Engineer: The target is a KfrA N-terminal DNA-binding domain-containing protein from Psychromonas, possibly just one domain of it.

Target sequence: MDRIILVAQQLAKEGKVPNTALIKARLPKNTPLPAIIQGLKMWQDDPNKQIDTPTEPSLTGATSQQINGSIDEIINSKIAQAIAPLKEEINSLKIQLKTLQENSTVLDK

Starting minibinder: NFSFANLSSPEARQAALDFLDSIESGLDIRAEAFSATLNEIAREIPSAYARRVIRSERIEMRNVRRDIKTSLRETRRRIRAA

Structure prediction before any mutation:
């Protein structure tokens, strides 16, 4: 999967438009087309040079899919943990506002 | 802390408005901290997956912030009309 992204980057540096046919030509002939499509999509999302960056799970190889899935879970957890206290504080403000609205509604009658 | 059930007095209405101002200030501060936290993570993890998650979180927070501000505006109107 990372190899597919590298091939797409090399094609772009050569001035060519990366597509599944060009990428397939530079990979082993037994590379599954779904993996090539996924790798091309990942390259389109981030055309920069950072290949070691964790990406979406591959459609090939259980080992490769397992590693990518774990890295994505770590990224998601880091983001969720970093923003969770702020989300909870904002939710607390929302609850305080809702409490005032409910008390005010009772008085309106 | 203080009761909004007694909004018949000018003092109670003003205290409620001050409380809403406190909520809005707290929201703005925390929304800015939220954005700053996401910016730092984007620099630390240059990943297409991370960028998609961060974008989704920015959109969600923008909607939450808008909804709370709309509710604040409506609540202020009700307090001032009392």
């Amino acid at each position: 999967m990372d190899r597919i992204i590298l091939v797409a980057q090399q094609l772009a540096k050569e001035g060519k438009v990366p597509n599944t046919a060009l990428i397939k030509a530079r990979l082993p002939k037994n590379t599954p087309l779904p993996a090539i499509i996924q790798g091309l999509k990942m390259w389109q999302d981030d055309p920069n040079k950072q290949i070691d960056t964790p990406t979406e799970p591959s459609l090939t190889g259980a080992t490769s899919q397992q590693i990518n899935g774990s890295i994505d879970e770590i990224i998601n957890s880091k983001i969720a943990q970093a923003i969770a206290p702020l989300k909870e504080e904002i939710n607390s403000l929302k609850i305080q506002l809702k409490t005032l609205q409910e008390n005010s509604t009772v008085l309106d009658k | 802390n203080f009761s909004f059930a007694n909004l018949s007095s000018p003092e109670a209405r003003q205290a409620a408005l001050d409380f809403l101002d406190s909520i809005e200030s707290g929201l703005d501060i925390r929304a800015e901290a939220f954005s700053a936290t996401l910016n730092e993570i984007a620099r630390e993890i240059p990943s297409a997956y991370a960028r998609r998650v961060i974008r989704s979180e920015r959109i969600e927070m923008r909607n939450v912030r808008r909804d709370i501000k709309t509710s604040l505006r409506e609540t202020r109107r009700r307090i001032r009309a009392a």

Analyst: All structures and binding effects here are model predictions, not experimental findings.

Engineer: In the binder, Arg30 salt-bridges target Glu89 and meets Leu86 and Ile90, Ser71 hydrogen-bonds to target Gln101, and Arg51 makes no lasting contact. Does R30A+R51K+S71E bind better or worse than the starting baseline?

Analyst: Worse; predicted binding drops. Glu71 keeps the hydrogen bond and Lys51 stays free, but Ala30 reaches only target Ile90. The lost salt bridge may contribute.

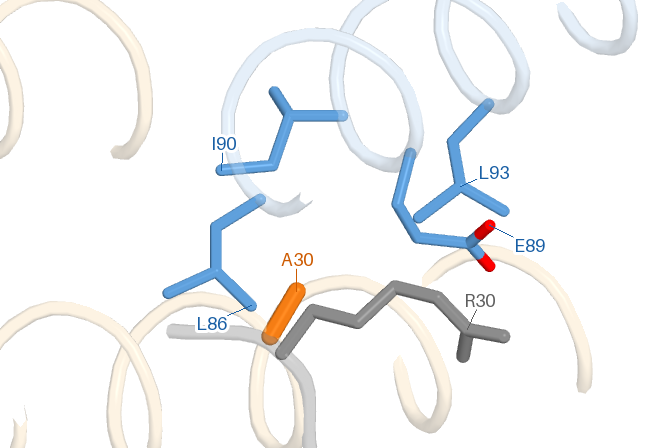
R30A near target Leu86, Glu89 and Ile90, with the old side chain gray, the new orange and the target blue. These views use one predicted model apiece and draw its polar contacts as dashes; the text goes by what most predictions agree on, which may be fewer bonds.

Engineer: Is the binder improved by R51E+V64W+S71L? Its Val64, in helix 2, only grazes target Ile90.

Analyst: It appears not; modelled binding worsens. Trp64 covers target Lys87, Ile90 and Asn91, and Leu71 meets Leu97. However, binder positions 71 and 75 both lose hydrogen bonds to target Gln101, which may outweigh that.

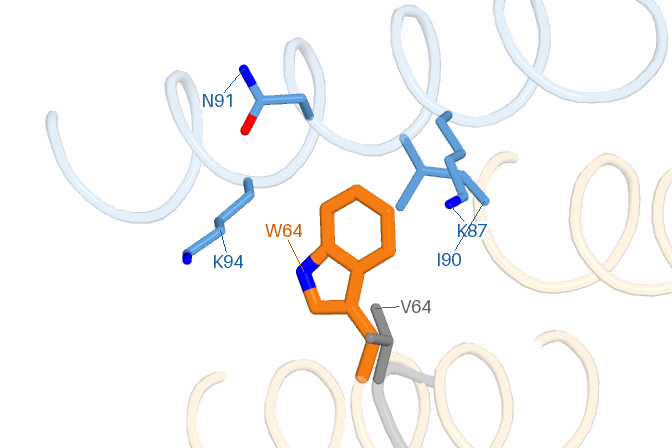
V64W near target Lys87, Ile90 and Asn91.

Engineer: Binder Ala33 touches target Leu86, Ile45 in the connecting loop meets target Ile75 and Lys78, and Arg78 pairs with target Asp108. Would A33V+I45W+R78K outcompete the baseline?

Analyst: No, it is predicted to lose. Val33 keeps its contact and Trp45 adds target Ile71, but the binder's shorter Lys78 drops the salt bridge, a possible cost.

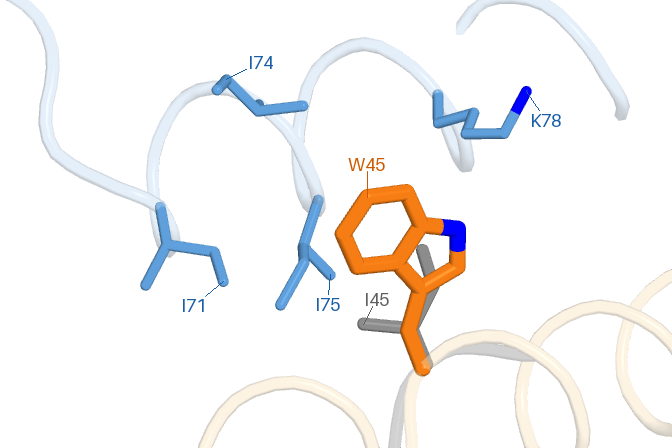
I45W, overlaid near target Ile71, Ile75 and Lys78.

Engineer: Is A48Q+Y49R+E60D likely to hurt? Binder Ala48 is free, Tyr49 lies against target Asp72 and Ile75, and Glu60 pairs with target Lys87.

Analyst: Yes, the prediction is that it hurts. Arg49 salt-bridges target Asp72 but leaves Ile75, and Asp60 seems too short to reach target Lys87.

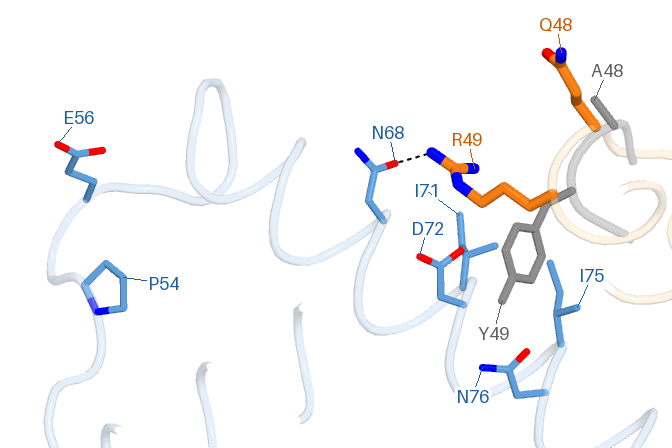
Y49R+A48Q near target Asp72, Ile75 and Asn76.

Engineer: Binder Glu57 also pairs with target Lys87 and touches Ile83, while Ile68 meets target Lys94. Better or worse after E57Q+E60I+I68V?

Analyst: Far worse, by prediction, with no reliable placement of the binder. Removing both negative partners of target Lys87 is a plausible cause.

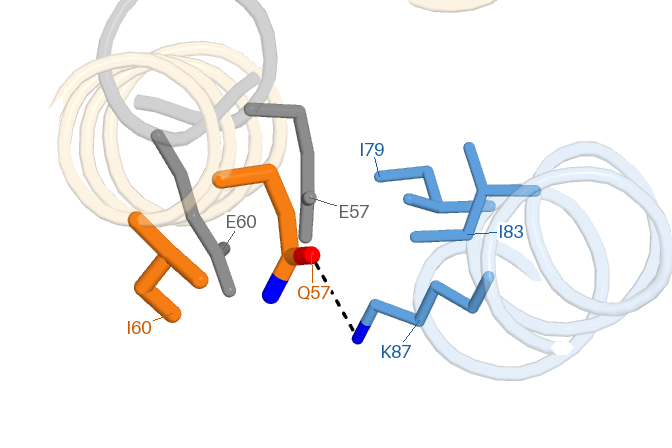
E57Q+E60I near target Ile83 and Lys87.

Engineer: In binder helix 1, Ser9 is free, Ala16 brushes target Leu100, and Phe19 rests against target Gln96 and Leu100. How does S9K+A16M+F19A compare?

Analyst: Predicted binding improves greatly, making this the baseline. Lys9 lies against target Leu107 and hydrogen-bonds to its backbone, Met16 reaches target Ser104 and Leu107, and Ala19 largely withdraws. Binder Ile79 and Ala82 also close on target Leu107, so burying that leucine between both helices probably helps.

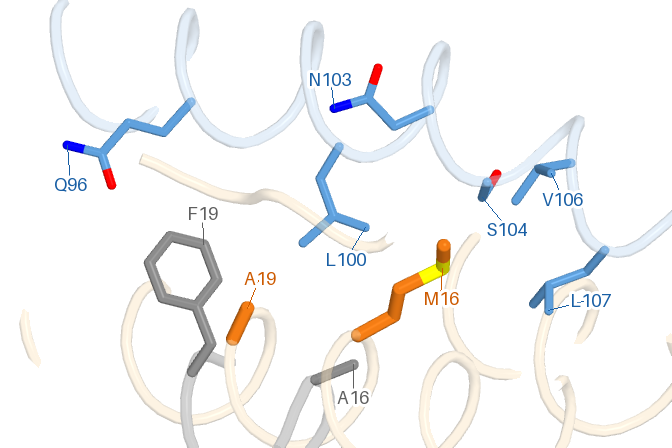
A16M+F19A near target Leu100, Ser104 and Leu107.

Engineer: Does F4Y+T37I+I79V improve on that? Binder Phe4 now touches target Asn103, Thr37 meets target Ala82, and Ile79 contacts target Ser104 and Leu107.

Analyst: Apparently not; computed binding worsens. Ile37 keeps its contact, but Tyr4 loosens, Val79 disengages and Lys9 releases target Leu107. That end of the interface seems to open.

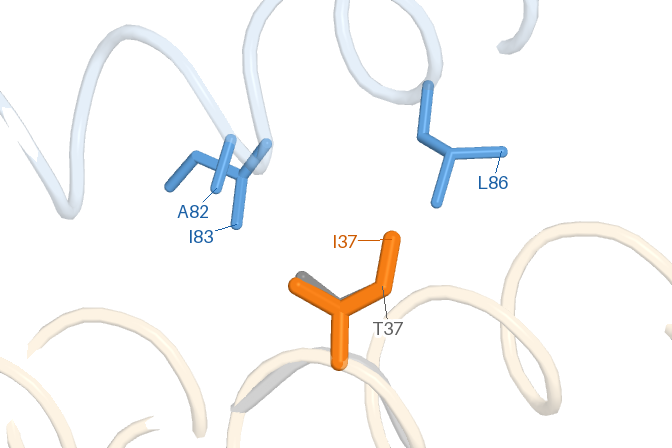
T37I, overlaid near target Ala82, Ile83 and Leu86.

Engineer: Would R30D+L38I+I79V beat the baseline? Binder Leu38 sits against target Ile83.

Analyst: No, it is expected to lose. Ile38 holds that contact, but Asp30 puts negative charge beside target Glu89, probably turning attraction into repulsion.

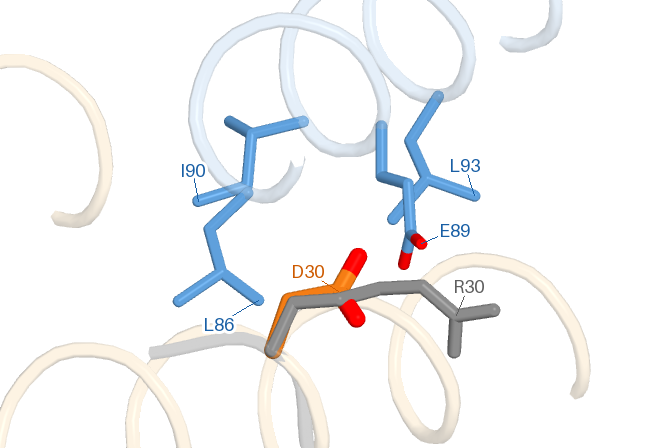
R30D, overlaid near target Leu86, Glu89 and Ile90.

Engineer: Could K9N+A12I+L27N hurt? Binder Lys9 holds target Leu107, which Ala12 skims, and Leu27 meets target Ile90.

Analyst: Yes, the predicted damage is large. Neither Asn9 nor Ile12 engages, and polar Asn27 leaves target Ile90. Losing cover over two hydrophobic sites likely explains it.

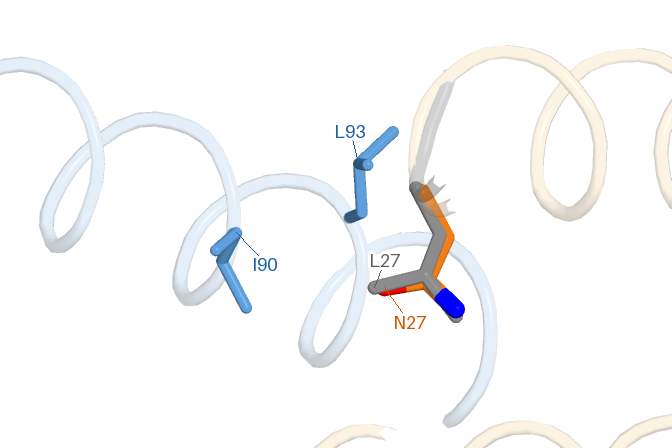
L27N near target Ile90 and Leu93.

Engineer: Better or worse with R30M+A50L+R78Y? Binder Ala50 grazes target Ile75 and Ile79, and Arg78 now hydrogen-bonds to target Ser104.

Analyst: Much worse in the model, although Leu50 contacts both isoleucines and Tyr78 hydrogen-bonds to target Asp108. Met30 cannot salt-bridge target Glu89, which may explain part of it.

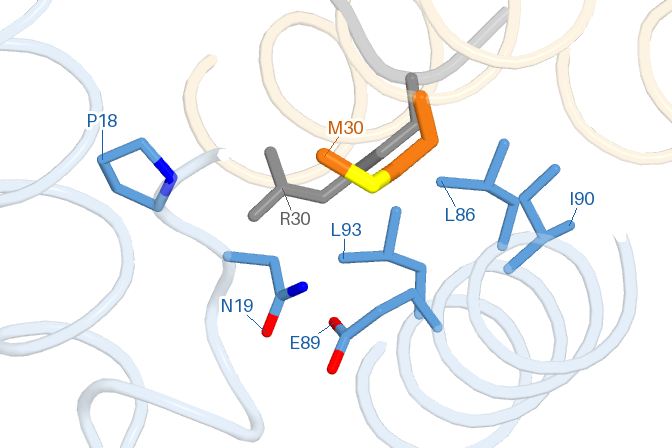
R30M, overlaid near target Leu86, Glu89 and Ile90.

Engineer: How does R30W+A50V+I54M fare? Binder Ile54 only brushes target Ile79.

Analyst: Predicted binding drops sharply. Met54 gains contact there and Trp30 hydrogen-bonds to target Leu86's backbone, but the salt bridge goes. Binder Leu27, Ala33 and Phe34 also lose contacts, suggesting the bulky ring disturbs its neighbors.

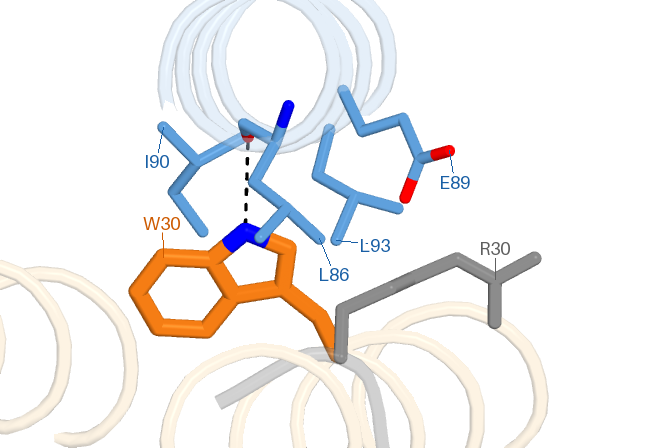
R30W near target Leu86, Glu89 and Ile90.

Engineer: Is R13K+A50M+E60Y an improvement? Binder Arg13 skims target Leu107, and Glu60 still pairs with target Lys87.

Analyst: It appears not; modelled binding weakens. Lys13 meets target Leu107 and Met50 reaches target Ile75 and Ile79. Tyr60 touches target Lys87 without balancing its charge, a likely cost.

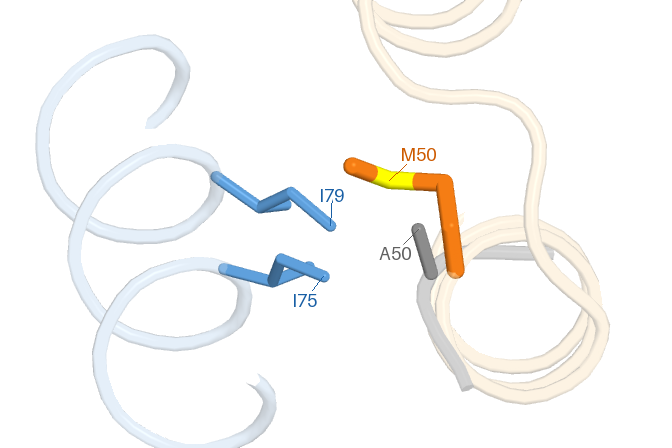
A50M, overlaid near target Ile75 and Ile79.

Engineer: Would L38W+Y49N+I79S outcompete the baseline? Binder Leu38 meets target Ile83, Tyr49 now also hydrogen-bonds to target Asn76, and Ile79 covers target Leu107.

Analyst: No, it is predicted to lose heavily, and its position becomes uncertain. Tryptophan may crowd the middle while small polar residues uncover both ends, but the effects can't be separated.

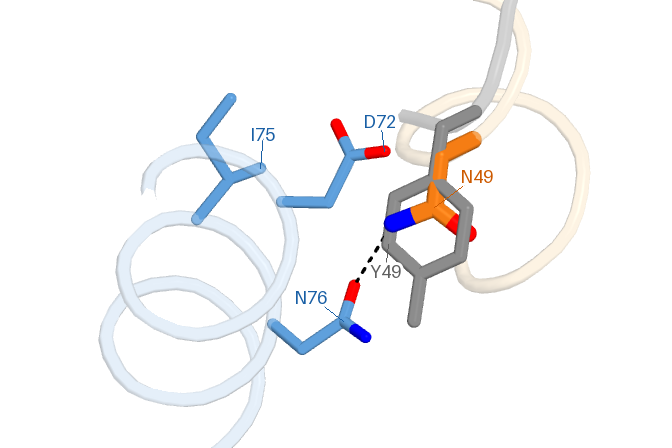
Y49N near target Asp72, Ile75 and Asn76.

Engineer: Is K9S+M16A+I79V likely to hurt? All three binder positions touch target Leu107, and the first two would regain their starting residues.

Analyst: Yes, predicted binding falls steeply. All three let go of that leucine, as does binder Ala82, supporting the idea that enclosing it matters.

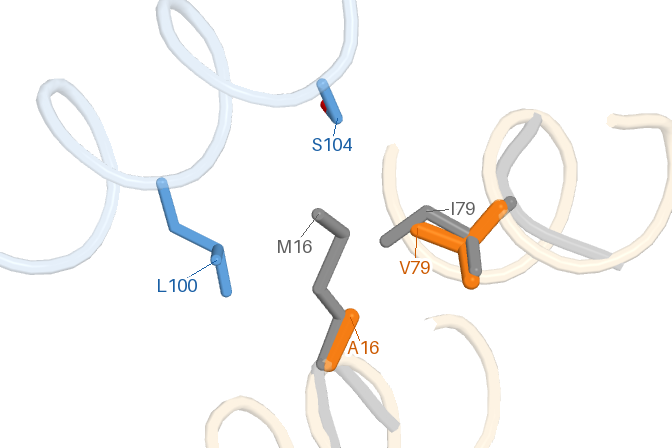
M16A+I79V, overlaid near target Leu100 and Ser104.

Engineer: Binder Ile41 meets target Ile79, Met61 meets target Ile90, and Arg78 bonds to target Ser104. Better or worse after I41V+M61Y+R78N?

Analyst: Far worse, according to the prediction. Val41 loosens, Asn78 disengages, and although Tyr61 keeps its contact, binder Leu27, Arg30 and Ala33 lose some of theirs. Shorter side chains and central crowding could both contribute.

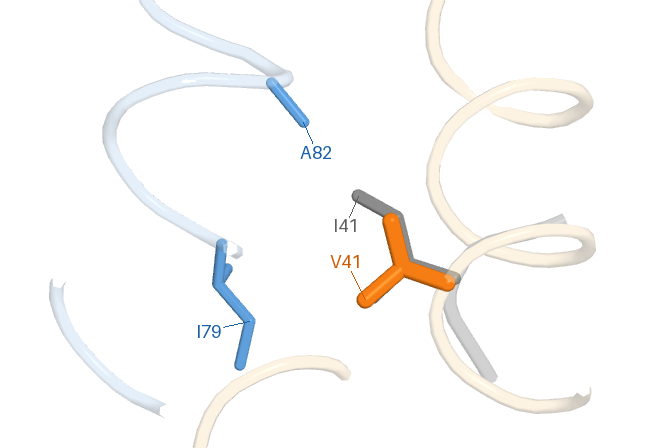
I41V near target Ile79 and Ala82.

Engineer: How does F34L+L72I+I79V compare? Binder Phe34 spans target Ile83, Leu86 and Lys87, and Leu72 touches target Leu97.

Analyst: Predicted binding is about the same, so the baseline stays. Leu34 and Ile72 keep the hydrophobic contacts, while Val79 loosens. That suggests I79V alone doesn't explain the earlier losses.

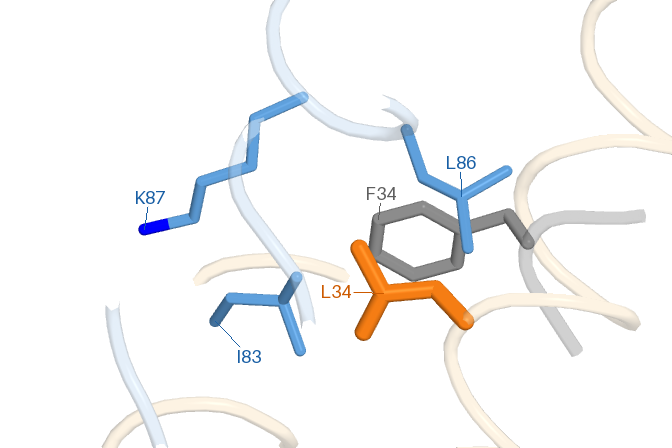
F34L near target Ile83, Leu86 and Lys87.

Engineer: Is the binder improved by N1S+F2P+A31V? Its Asn1 is free, Phe2 touches target Gln96 and Leu100 and makes a backbone hydrogen bond to target Asn103, and Ala31 grazes target Ile90.

Analyst: It appears so; predicted binding improves, and this candidate becomes the baseline. Ser1 brushes target Thr99 and Asn103, Pro2 disengages, and Val31 still only grazes target Ile90. The contacts don't explain the gain.

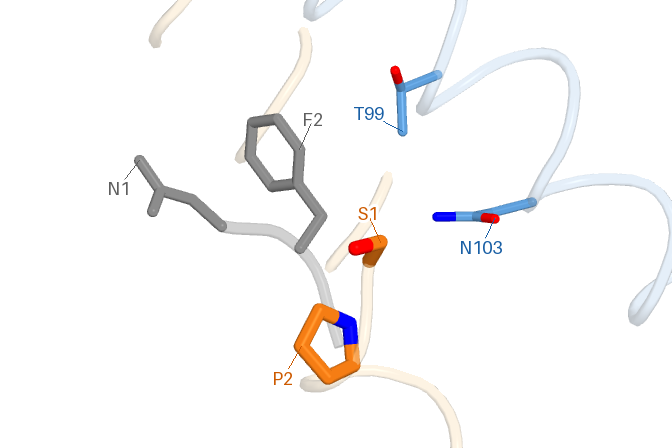
F2P+N1S, overlaid near target Thr99 and Asn103.

Engineer: Which design is best overall?

Analyst: The one carrying S9K+A16M+F19A and N1S+F2P+A31V, predicted to bind far better than the start.

Final sequence: SPSFANLSKPEARQAMLDALDSIESGLDIRVEAFSATLNEIAREIPSAYARRVIRSERIEMRNVRRDIKTSLRETRRRIRAA

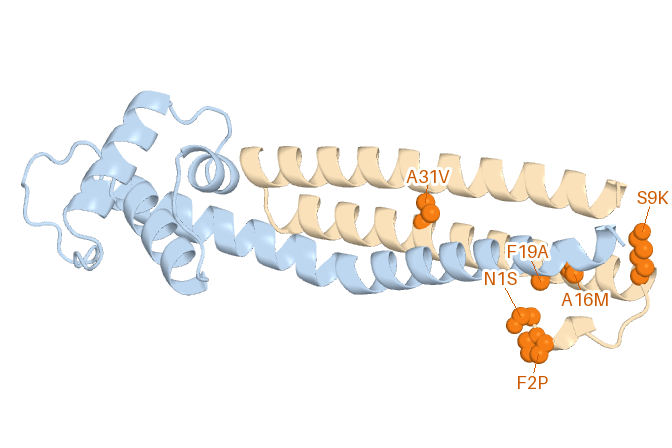
The final complex, with the target pale blue, the binder pale orange and changed side chains as orange spheres.

Engineer: What does this target want from a binder?

Analyst: The predictions favor two helices covering its hydrophobic stripe from Ile75 to Leu107. Binder Lys9, Met16 and Ile79 enclose target Leu107, with long side chains apparently needed at 9 or 16, perhaps both. Binder positions 27, 34, 38, 41, 61 and 72 suit hydrophobic residues near their present size. Along the edges, the predictions favor Arg30 opposite target Glu89, Glu57 and Glu60 opposite target Lys87, and hydrogen bonds to target Gln101.

They disfavor breaking those charge pairs, putting small polar residues on the stripe, and adding bulk merely for more contact. Every candidate combines mutations, so each preference remains an inference.